# Substitutions in an antibody Fv modelled against a bacterial dehydratase

The target was the putative pterin-4-alpha-carbinolamine dehydratase of *Corynebacterium tapiri*.

Target sequence (residues written without a prefix): MPPRLRGMTAEDLGAFEEVDGLLVADFETTDFNQGVKFVVAIGEAADKADHHPDVLLAYNSVTVTLKSHDVDAITSRDHRMARTITELHSAL

Starting Fv (heavy chain H:, light chain L:, each numbered sequentially): VH: QVQLQQSGDDLVKPGASVKLSCKASGYSFTSLLIDWIKQRPGQGLEWIGRIGTGKGTTYYNEIFKGKATLTVDISSSTAYIQLSSLSSEDSAVYFCARTIRIFRALPYWGQGTSVTVSS VL: DIQMTQSPASLSASVGETVTITCRTSGDISGYLAWYQQKQGKSPQLLVYNANNLRDGVPSRFSGSGSVTQYTLKISSLQPEDFGNYYCQHGYNGLYTFGGGTKVEIK

This is the structural model for those sequences.
Amino acid sequence: MPPRLRGMTAEDLGAFEEVDGLLVADFETTDFNQGVKFVVAIGEAADKADHHPDVLLAYNSVTVTLKSHDVDAITSRDHRMARTITELHSAL
Amino acid sequence: QVQLQQSGDDLVKPGASVKLSCKASGYSFTSLLIDWIKQRPGQGLEWIGRIGTGKGTTYYNEIFKGKATLTVDISSSTAYIQLSSLSSEDSAVYFCARTIRIFRALPYWGQGTSVTVSS
Amino acid sequence: DIQMTQSPASLSASVGETVTITCRTSGDISGYLAWYQQKQGKSPQLLVYNANNLRDGVPSRFSGSGSVTQYTLKISSLQPEDFGNYYCQHGYNGLYTFGGGTKVEIK
């Protein structure tokens, strides 16, 4: 299996990176309420896709982690969600 | 994957300032966290501080406030450290490295830049 | 501030031996402890994060353990490429502190 099919380029992953079997993004925010709005948007997209990240909300950041837990690996579902979340952040 | 390429070594005079660069490549970057670490010859590691590439937010080890200034140029994906009022104690290798927040650790390091303050 | 004491400062061991390095903290750091290896003239390399998570690509002879205020890096079956300096680092509250380092020499 070609490595490119599993580990898409950084441009295809948006703000996410593959680190030790996880897709991780550290998003800076201007204040806590911007983070809350971002987390709400992530929640809506996650429910629509039926694929849910781990999300850590802090007062000046939101950290998002993706992994397909049913197969204990990163999958195309994770890549699609990563691009969606990146787009949601850029739209804030 | 992500690469951190640091500027070349410098020989500088006491009392001067120096500005070192750390270019990040491989990913689009609204959310990188770049840390700076000092290592004097034959000595251990000292954390200087961190800058976020999105908003330019800085965090400093108190020891380095007034000595180090961290900046970022988002368009070139480059982080900078400026060291002011150089003295022999500032002669060291300076590393940039990248924090992954959920690890609270530094999985990616630049190659280091050696700064020598001549008498 | 949470202080960190790394021990020993140096040790000598033969290939094949098991060595341990310890970090103690002055307060609970909730397992936010990392270990690094640094070869002479090179950048540090992350071995372990969150006390016991082995970084991908790090040989399984390395392991981390500990909690609260005491943390240990174990190197089983020491190999020639394992000599060098080792540092712990805590990231409690997101700001970093490094331990003083341990030099591991081949006997």

Every structure and binding verdict here was a prediction drawn from a modelled interface, and none was measured.

## 1. L:Leu54Arg

L:Leu54, in CDR-L2, only grazed the target's Asp20. When L:Leu54Arg was applied, predicted binding persisted about unchanged. The arginine made the same marginal contact, so its charge was probably too poorly placed to pair with the carboxylate. The starting design remained the parent sequence.

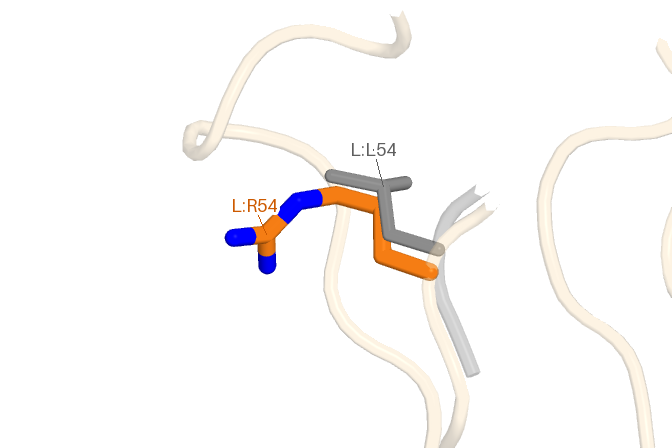
L:Leu54Arg, with the old side chain gray and the new one orange; target residues, blue in close-ups, were too distant to be drawn here. In every panel, a dashed line is a polar contact in that particular model; the text goes by what most predictions agree on, which may be fewer bonds.

## 2. H:Phe103Asn

H:Phe103, in CDR-H3, lay against Val19 and Asp20. The computed binding verdict on H:Phe103Asn was far worse. The mutant could not be placed reliably on the target, but a small polar amide was presumably a poor replacement for a ring covering a hydrophobic valine.

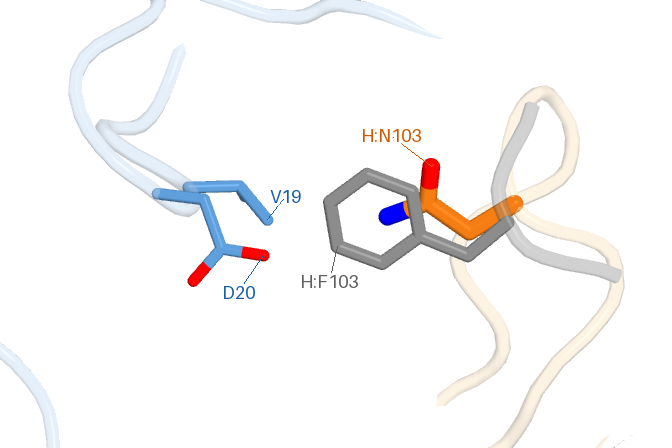
H:Phe103Asn with the target's Val19 and Asp20.

## 3. H:Arg101His

H:Arg101, in CDR-H3, hydrogen-bonded to Asp26 through its backbone. Predicted affinity after H:Arg101His was reduced, and no dependable pose emerged. Histidine retains the same backbone groups, so the loss suggested a role for the side chain, perhaps through its reach or its charge near an acidic surface.

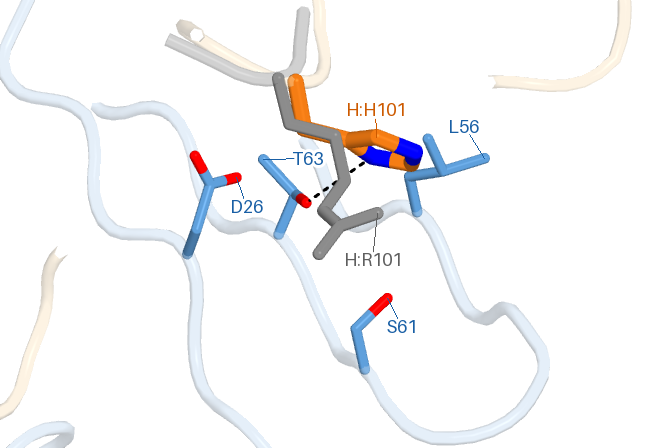
H:Arg101His with the target's Asp26, Leu56, Ser61 and Thr63.

## 4. L:Arg55Asn

L:Arg55, in CDR-L2, formed a salt bridge with Asp20. Carrying L:Arg55Asn, the Fv was predicted to bind far less readily. Its position on the target was uncertain, but a short, neutral asparagine probably gave up the ion pair while offering nothing in exchange.

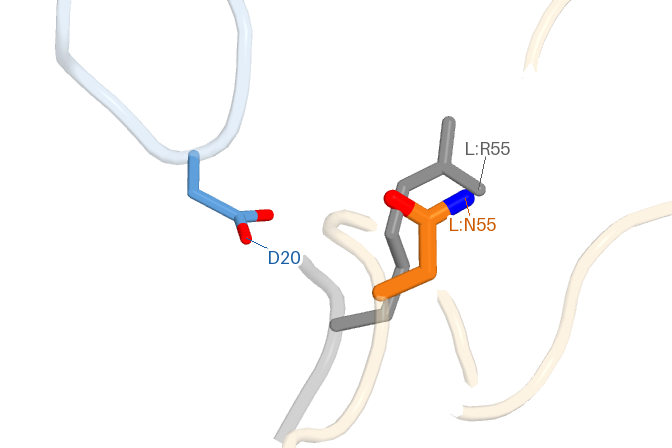
L:Arg55Asn beside the target's Asp20.

## 5. H:Arg101Ile

Isoleucine replaced H:Arg101, whose main chain bonded to Asp26. After this substitution, the Fv was expected to hold the target more loosely than the parent sequence did. No trustworthy pose was obtained. Since neither histidine nor isoleucine matched arginine, a long, positively charged side chain seemed to suit the site.

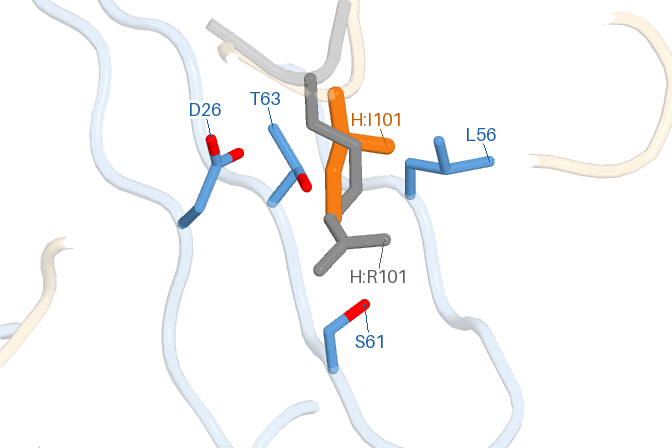
H:Arg101Ile among the target's Asp26, Leu56, Ser61 and Thr63.

## 6. H:Gly52Lys

H:Gly52, in CDR-H2, made only glancing contact with Glu28. Once the Fv acquired H:Gly52Lys, the complex was predicted to be less stable, and its geometry was unresolved. Although lysine complements glutamate in charge, there may have been too little room for it, or the loop may have needed glycine's flexibility.

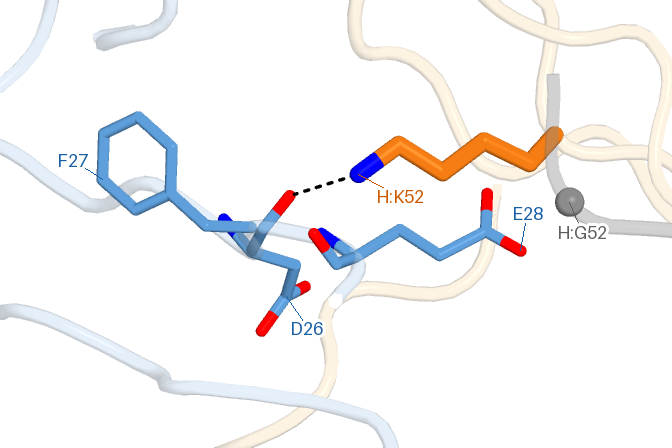
H:Gly52Lys with the target's Asp26, Phe27 and Glu28.

## 7. H:Lys55Leu

H:Lys55, in CDR-H2, rested on Glu28 and Thr30 and hydrogen-bonded to Glu28 through its backbone. When H:Lys55Leu was applied, modelled binding strengthened.

Leucine kept these contacts and added packing against Thr29, while H:Arg101 gained a hydrogen bond and packing with Ser61. The lysine had formed no salt bridge and probably served mainly as a hydrocarbon surface, which leucine could supply without the cost of partly burying a charge. This mutant became the parent sequence.

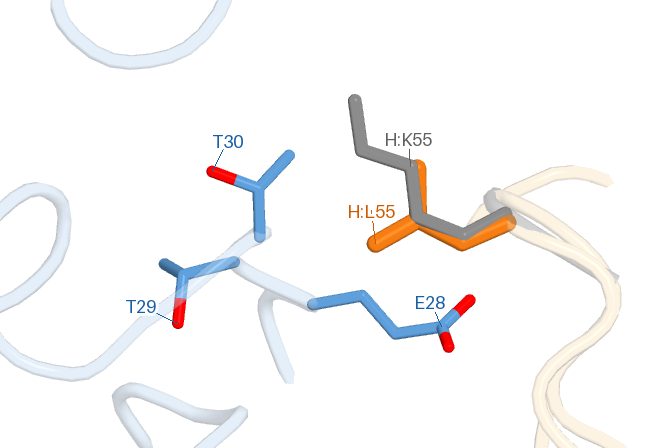
H:Lys55Leu with the target's Glu28, Thr29 and Thr30.

## 8. H:Arg98Ala

H:Arg98, at the base of CDR-H3, formed a salt bridge with Glu17. With H:Arg98Ala in the Fv, predicted binding worsened sharply, and no reliable pose was found. Alanine could neither reach the glutamate nor balance its charge, which was the likeliest explanation, although the arginine may also have supported the loop.

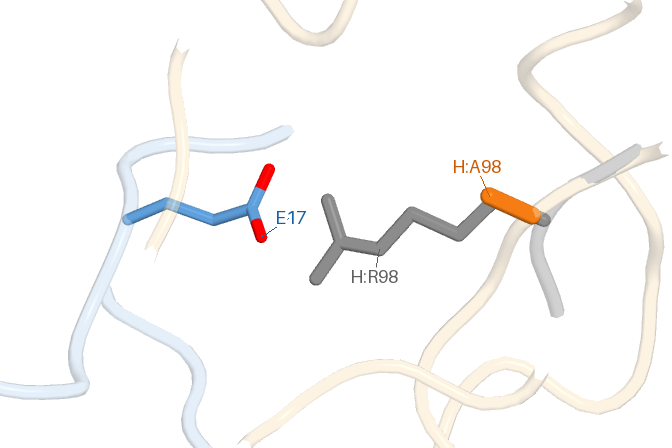
H:Arg98Ala, laid onto the earlier design's pose, with the target's Glu17.

## 9. H:Thr99Lys

H:Thr99, in CDR-H3, only brushed Asp26. Computed affinity after H:Thr99Lys was greatly reduced. Without a credible pose, contacts could not explain the loss. The compact threonine may have helped shape the loop in a space that could not accommodate lysine.

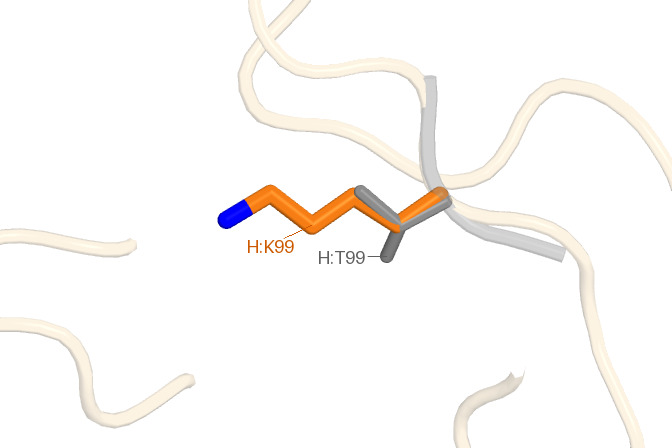
H:Thr99Lys, with no target residue near enough to be drawn.

## 10. L:Arg55Phe

Phenylalanine replaced L:Arg55, the salt-bridge partner of Asp20. So altered, the Fv was predicted to bind about as before, and the parent sequence was kept.

The ring lay against Val19 and Asp20. Packing also appeared between H:Tyr27 and Glu17, H:Ile102 and Thr65, and L:Tyr49 and Asp20. Set beside the asparagine mutant, this suggested that the salt bridge was replaceable when a large side chain provided packing instead.

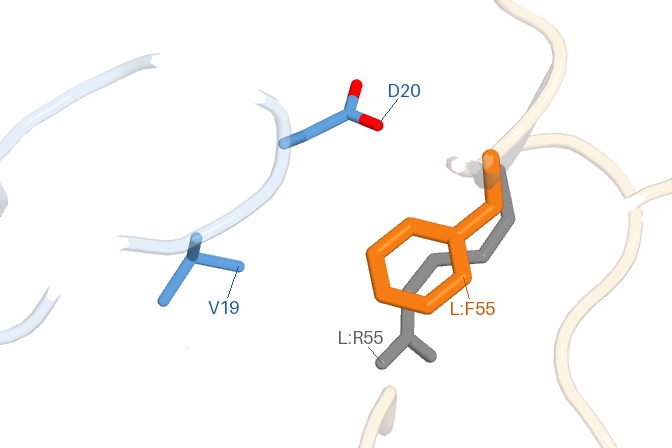
L:Arg55Phe with the target's Val19 and Asp20.

## 11. H:Ser31Asn

H:Ser31, in CDR-H1, lightly touched Ala15 and Asp26. After H:Ser31Asn, the Fv was expected to hold the target more tightly than the parent sequence did.

Asparagine settled against Ala15, although H:Arg101 lost its hydrogen bond to Ser61. The larger side chain probably closed a gap while remaining polar enough for its surroundings. The substitution was carried forward alongside H:Lys55Leu.

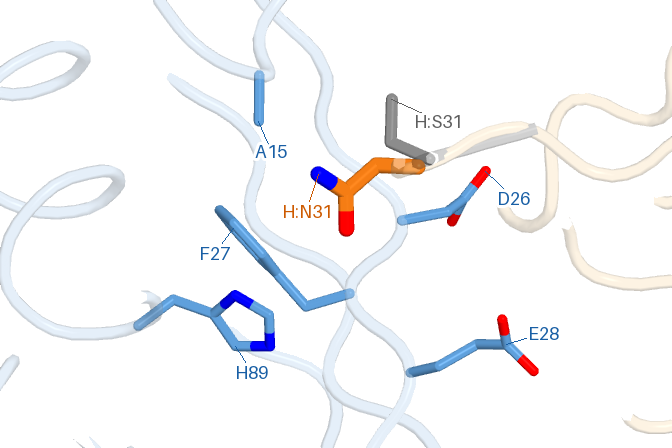
H:Ser31Asn with the target's Ala15, Asp26, Phe27, Glu28 and His89.

## 12. H:Tyr59Lys

H:Tyr59, in CDR-H2, hydrogen-bonded to Asn60. With H:Tyr59Lys, the modelled complex was about as stable as before, and the substitution was not adopted. Lysine made no consistent contact with the target. Either the hydrogen bond contributed little, or general attraction to the acidic surface offset its loss.

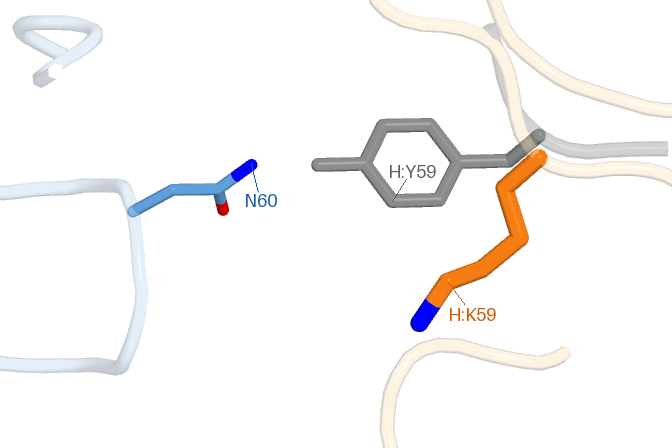
H:Tyr59Lys with the target's Asn60.

## 13. H:Asn31Gly

The recently introduced H:Asn31 leaned on Ala15. When H:Asn31Gly was applied, predicted binding weakened. Glycine lost that packing and only skimmed Asp26. Both serine and glycine had now fared worse than asparagine, supporting the inference that this position benefited from enough side chain to pack against Ala15.

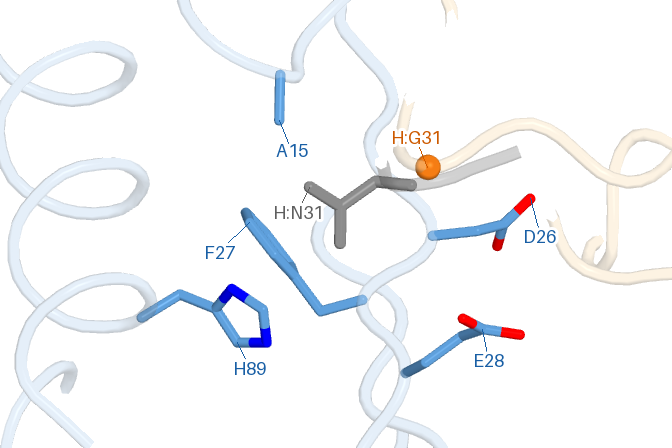
H:Asn31Gly with the target's Ala15, Asp26, Phe27, Glu28 and His89.

## 14. H:Thr57Arg

In the parent sequence, H:Thr57 of CDR-H2 hydrogen-bonded to Glu28. The computed binding verdict on H:Thr57Arg was an improvement.

Arginine formed a salt bridge with Glu28 and a hydrogen bond to the backbone of Thr29. Elsewhere, H:Asn31 gained packing against Phe27, and the backbone of H:Gly54 lost its bond to Glu28. The charge probably helped because this position already faced the carboxylate, and a guanidinium group can engage several acceptors at once. This mutant became the parent sequence.

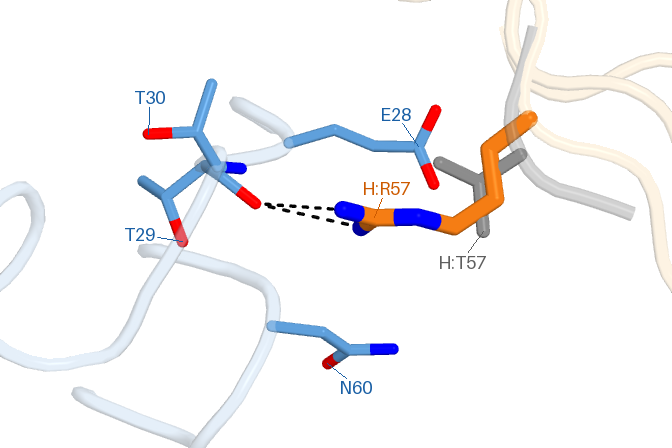
H:Thr57Arg with the target's Glu28, Thr29, Thr30 and Asn60.

## 15. H:Tyr59Trp

H:Tyr59 still held its hydrogen bond to Asn60. Predicted affinity after H:Tyr59Trp was reduced.

Tryptophan scarcely met Glu28 and Asn60. H:Gly54 regained its backbone bond to Glu28 and H:Arg57 packed against Asn60, but H:Asn31 lost its packing with Phe27. Because lysine had been tolerated in an earlier parent sequence, the bulky indole disturbing its neighbours was a likelier cause than the missing hydrogen bond alone.

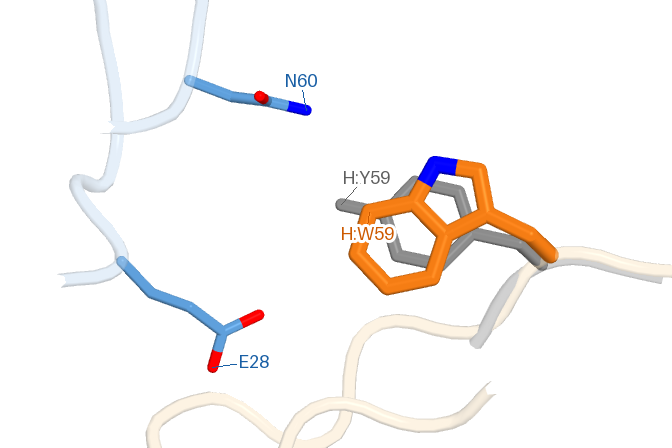
H:Tyr59Trp with the target's Glu28 and Asn60.

## 16. L:Leu54Ile

L:Leu54 remained at the fringe of the interface, just touching Asp20. Bearing L:Leu54Ile, the Fv was predicted to bind much as before, and the parent sequence stood. Isoleucine's contact was equally faint. With arginine also tolerated, this side chain appeared to contribute little.

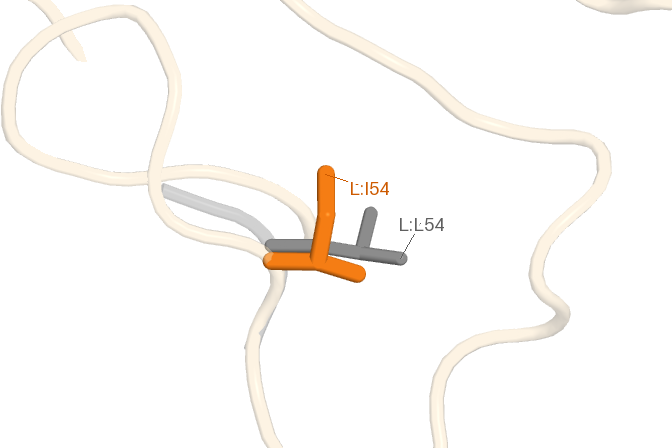
L:Leu54Ile, with no target residue close enough to be shown.

## 17. H:Ile100Leu

H:Ile100, in CDR-H3, made light contact with Glu17, Val19, Val24 and Asp26. After H:Ile100Leu, the Fv was expected to hold on about as tightly as the parent sequence, which was retained.

Leucine packed against Val19 and Val24, and H:Tyr27 against Ala10, but H:Ile102 lost its packing with Thr63. The change in branching seemed to redistribute contact without a net benefit.

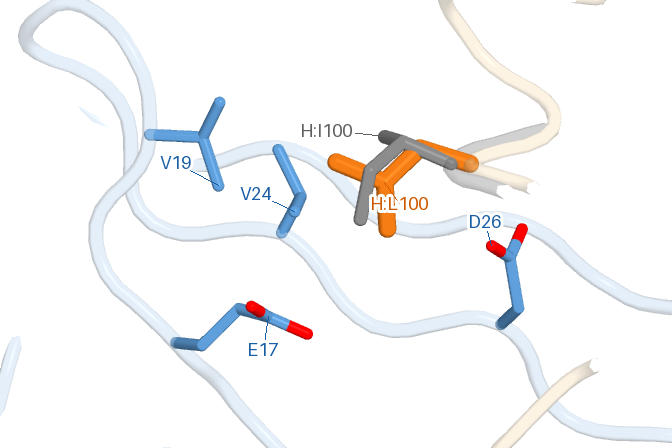
H:Ile100Leu with the target's Glu17, Val19, Val24 and Asp26.

## 18. H:Gly52Ile

H:Gly52 lay just within reach of Glu28. Once the Fv acquired H:Gly52Ile, the complex was predicted to be far less stable.

Isoleucine packed against Glu28, H:Arg57 packed against Asn60, and H:Arg101 gained a salt bridge with Asp26, while H:Leu55 lost its packing with Thr29. These contacts did not explain so large a loss. As with lysine, the added side chain may have crowded or strained CDR-H2.

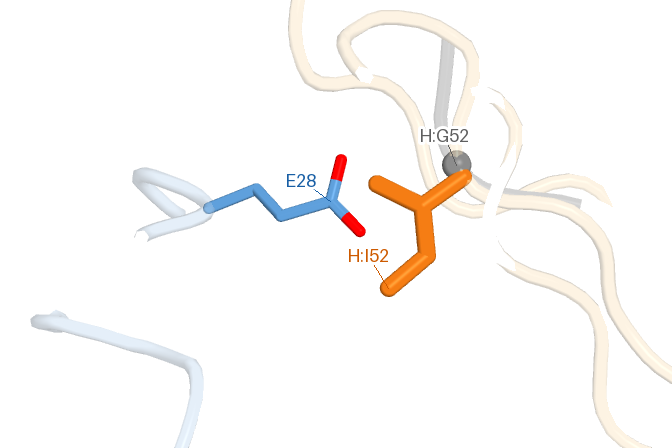
H:Gly52Ile beside the target's Glu28.

## The resulting design and what the target wanted

The best design combined H:Ser31Asn, H:Lys55Leu and H:Thr57Arg. Its predicted binding was far better than that of the starting Fv, although its interface was modelled with only moderate confidence.

Final sequence: VH: QVQLQQSGDDLVKPGASVKLSCKASGYSFTNLLIDWIKQRPGQGLEWIGRIGTGLGRTYYNEIFKGKATLTVDISSSTAYIQLSSLSSEDSAVYFCARTIRIFRALPYWGQGTSVTVSS VL: DIQMTQSPASLSASVGETVTITCRTSGDISGYLAWYQQKQGKSPQLLVYNANNLRDGVPSRFSGSGSVTQYTLKISSLQPEDFGNYYCQHGYNGLYTFGGGTKVEIK

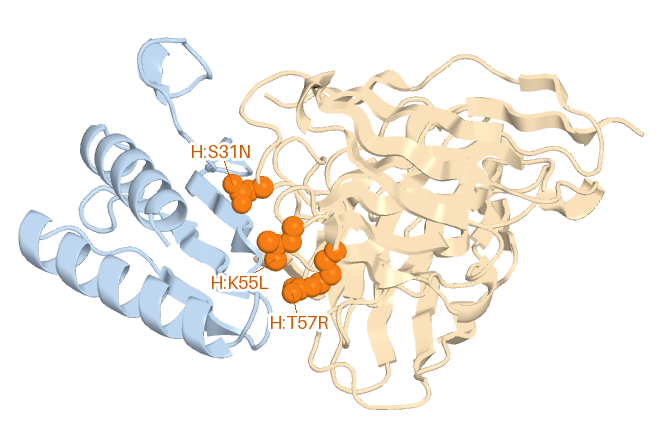
The whole final complex, with the target pale blue, the Fv pale orange and the side chains that differ from the start as orange spheres.

The predictions favored a binder that met the target's acidic strands and adjoining loops with well-placed arginines: H:Arg98 at Glu17, H:Arg57 at Glu28 and L:Arg55 at Asp20. Phenylalanine could stand in for L:Arg55, apparently through packing. H:Arg101, beside Asp26 and Ser61, was preferred to histidine or isoleucine.

Between these charges, the predictions favored close packing, with aromatic H:Phe103 over Val19 and Asp20, aliphatic H:Leu55 along Glu28 to Thr30, and the medium-sized amide of H:Asn31 against Ala15 and Phe27. H:Leu33, H:Ile102, H:Tyr108 and L:Asp56 also contacted the target but were never varied. The substitutions tried at L:Leu54 and H:Ile100 made little difference.

The predictions argued against putting small residues in place of H:Arg98, H:Phe103, L:Arg55 or H:Asn31, and against adding bulk at H:Gly52, H:Thr99 or H:Tyr59. Positive charge alone was not enough on this acidic surface: adding it was favored only where the new side chain paired with a carboxylate.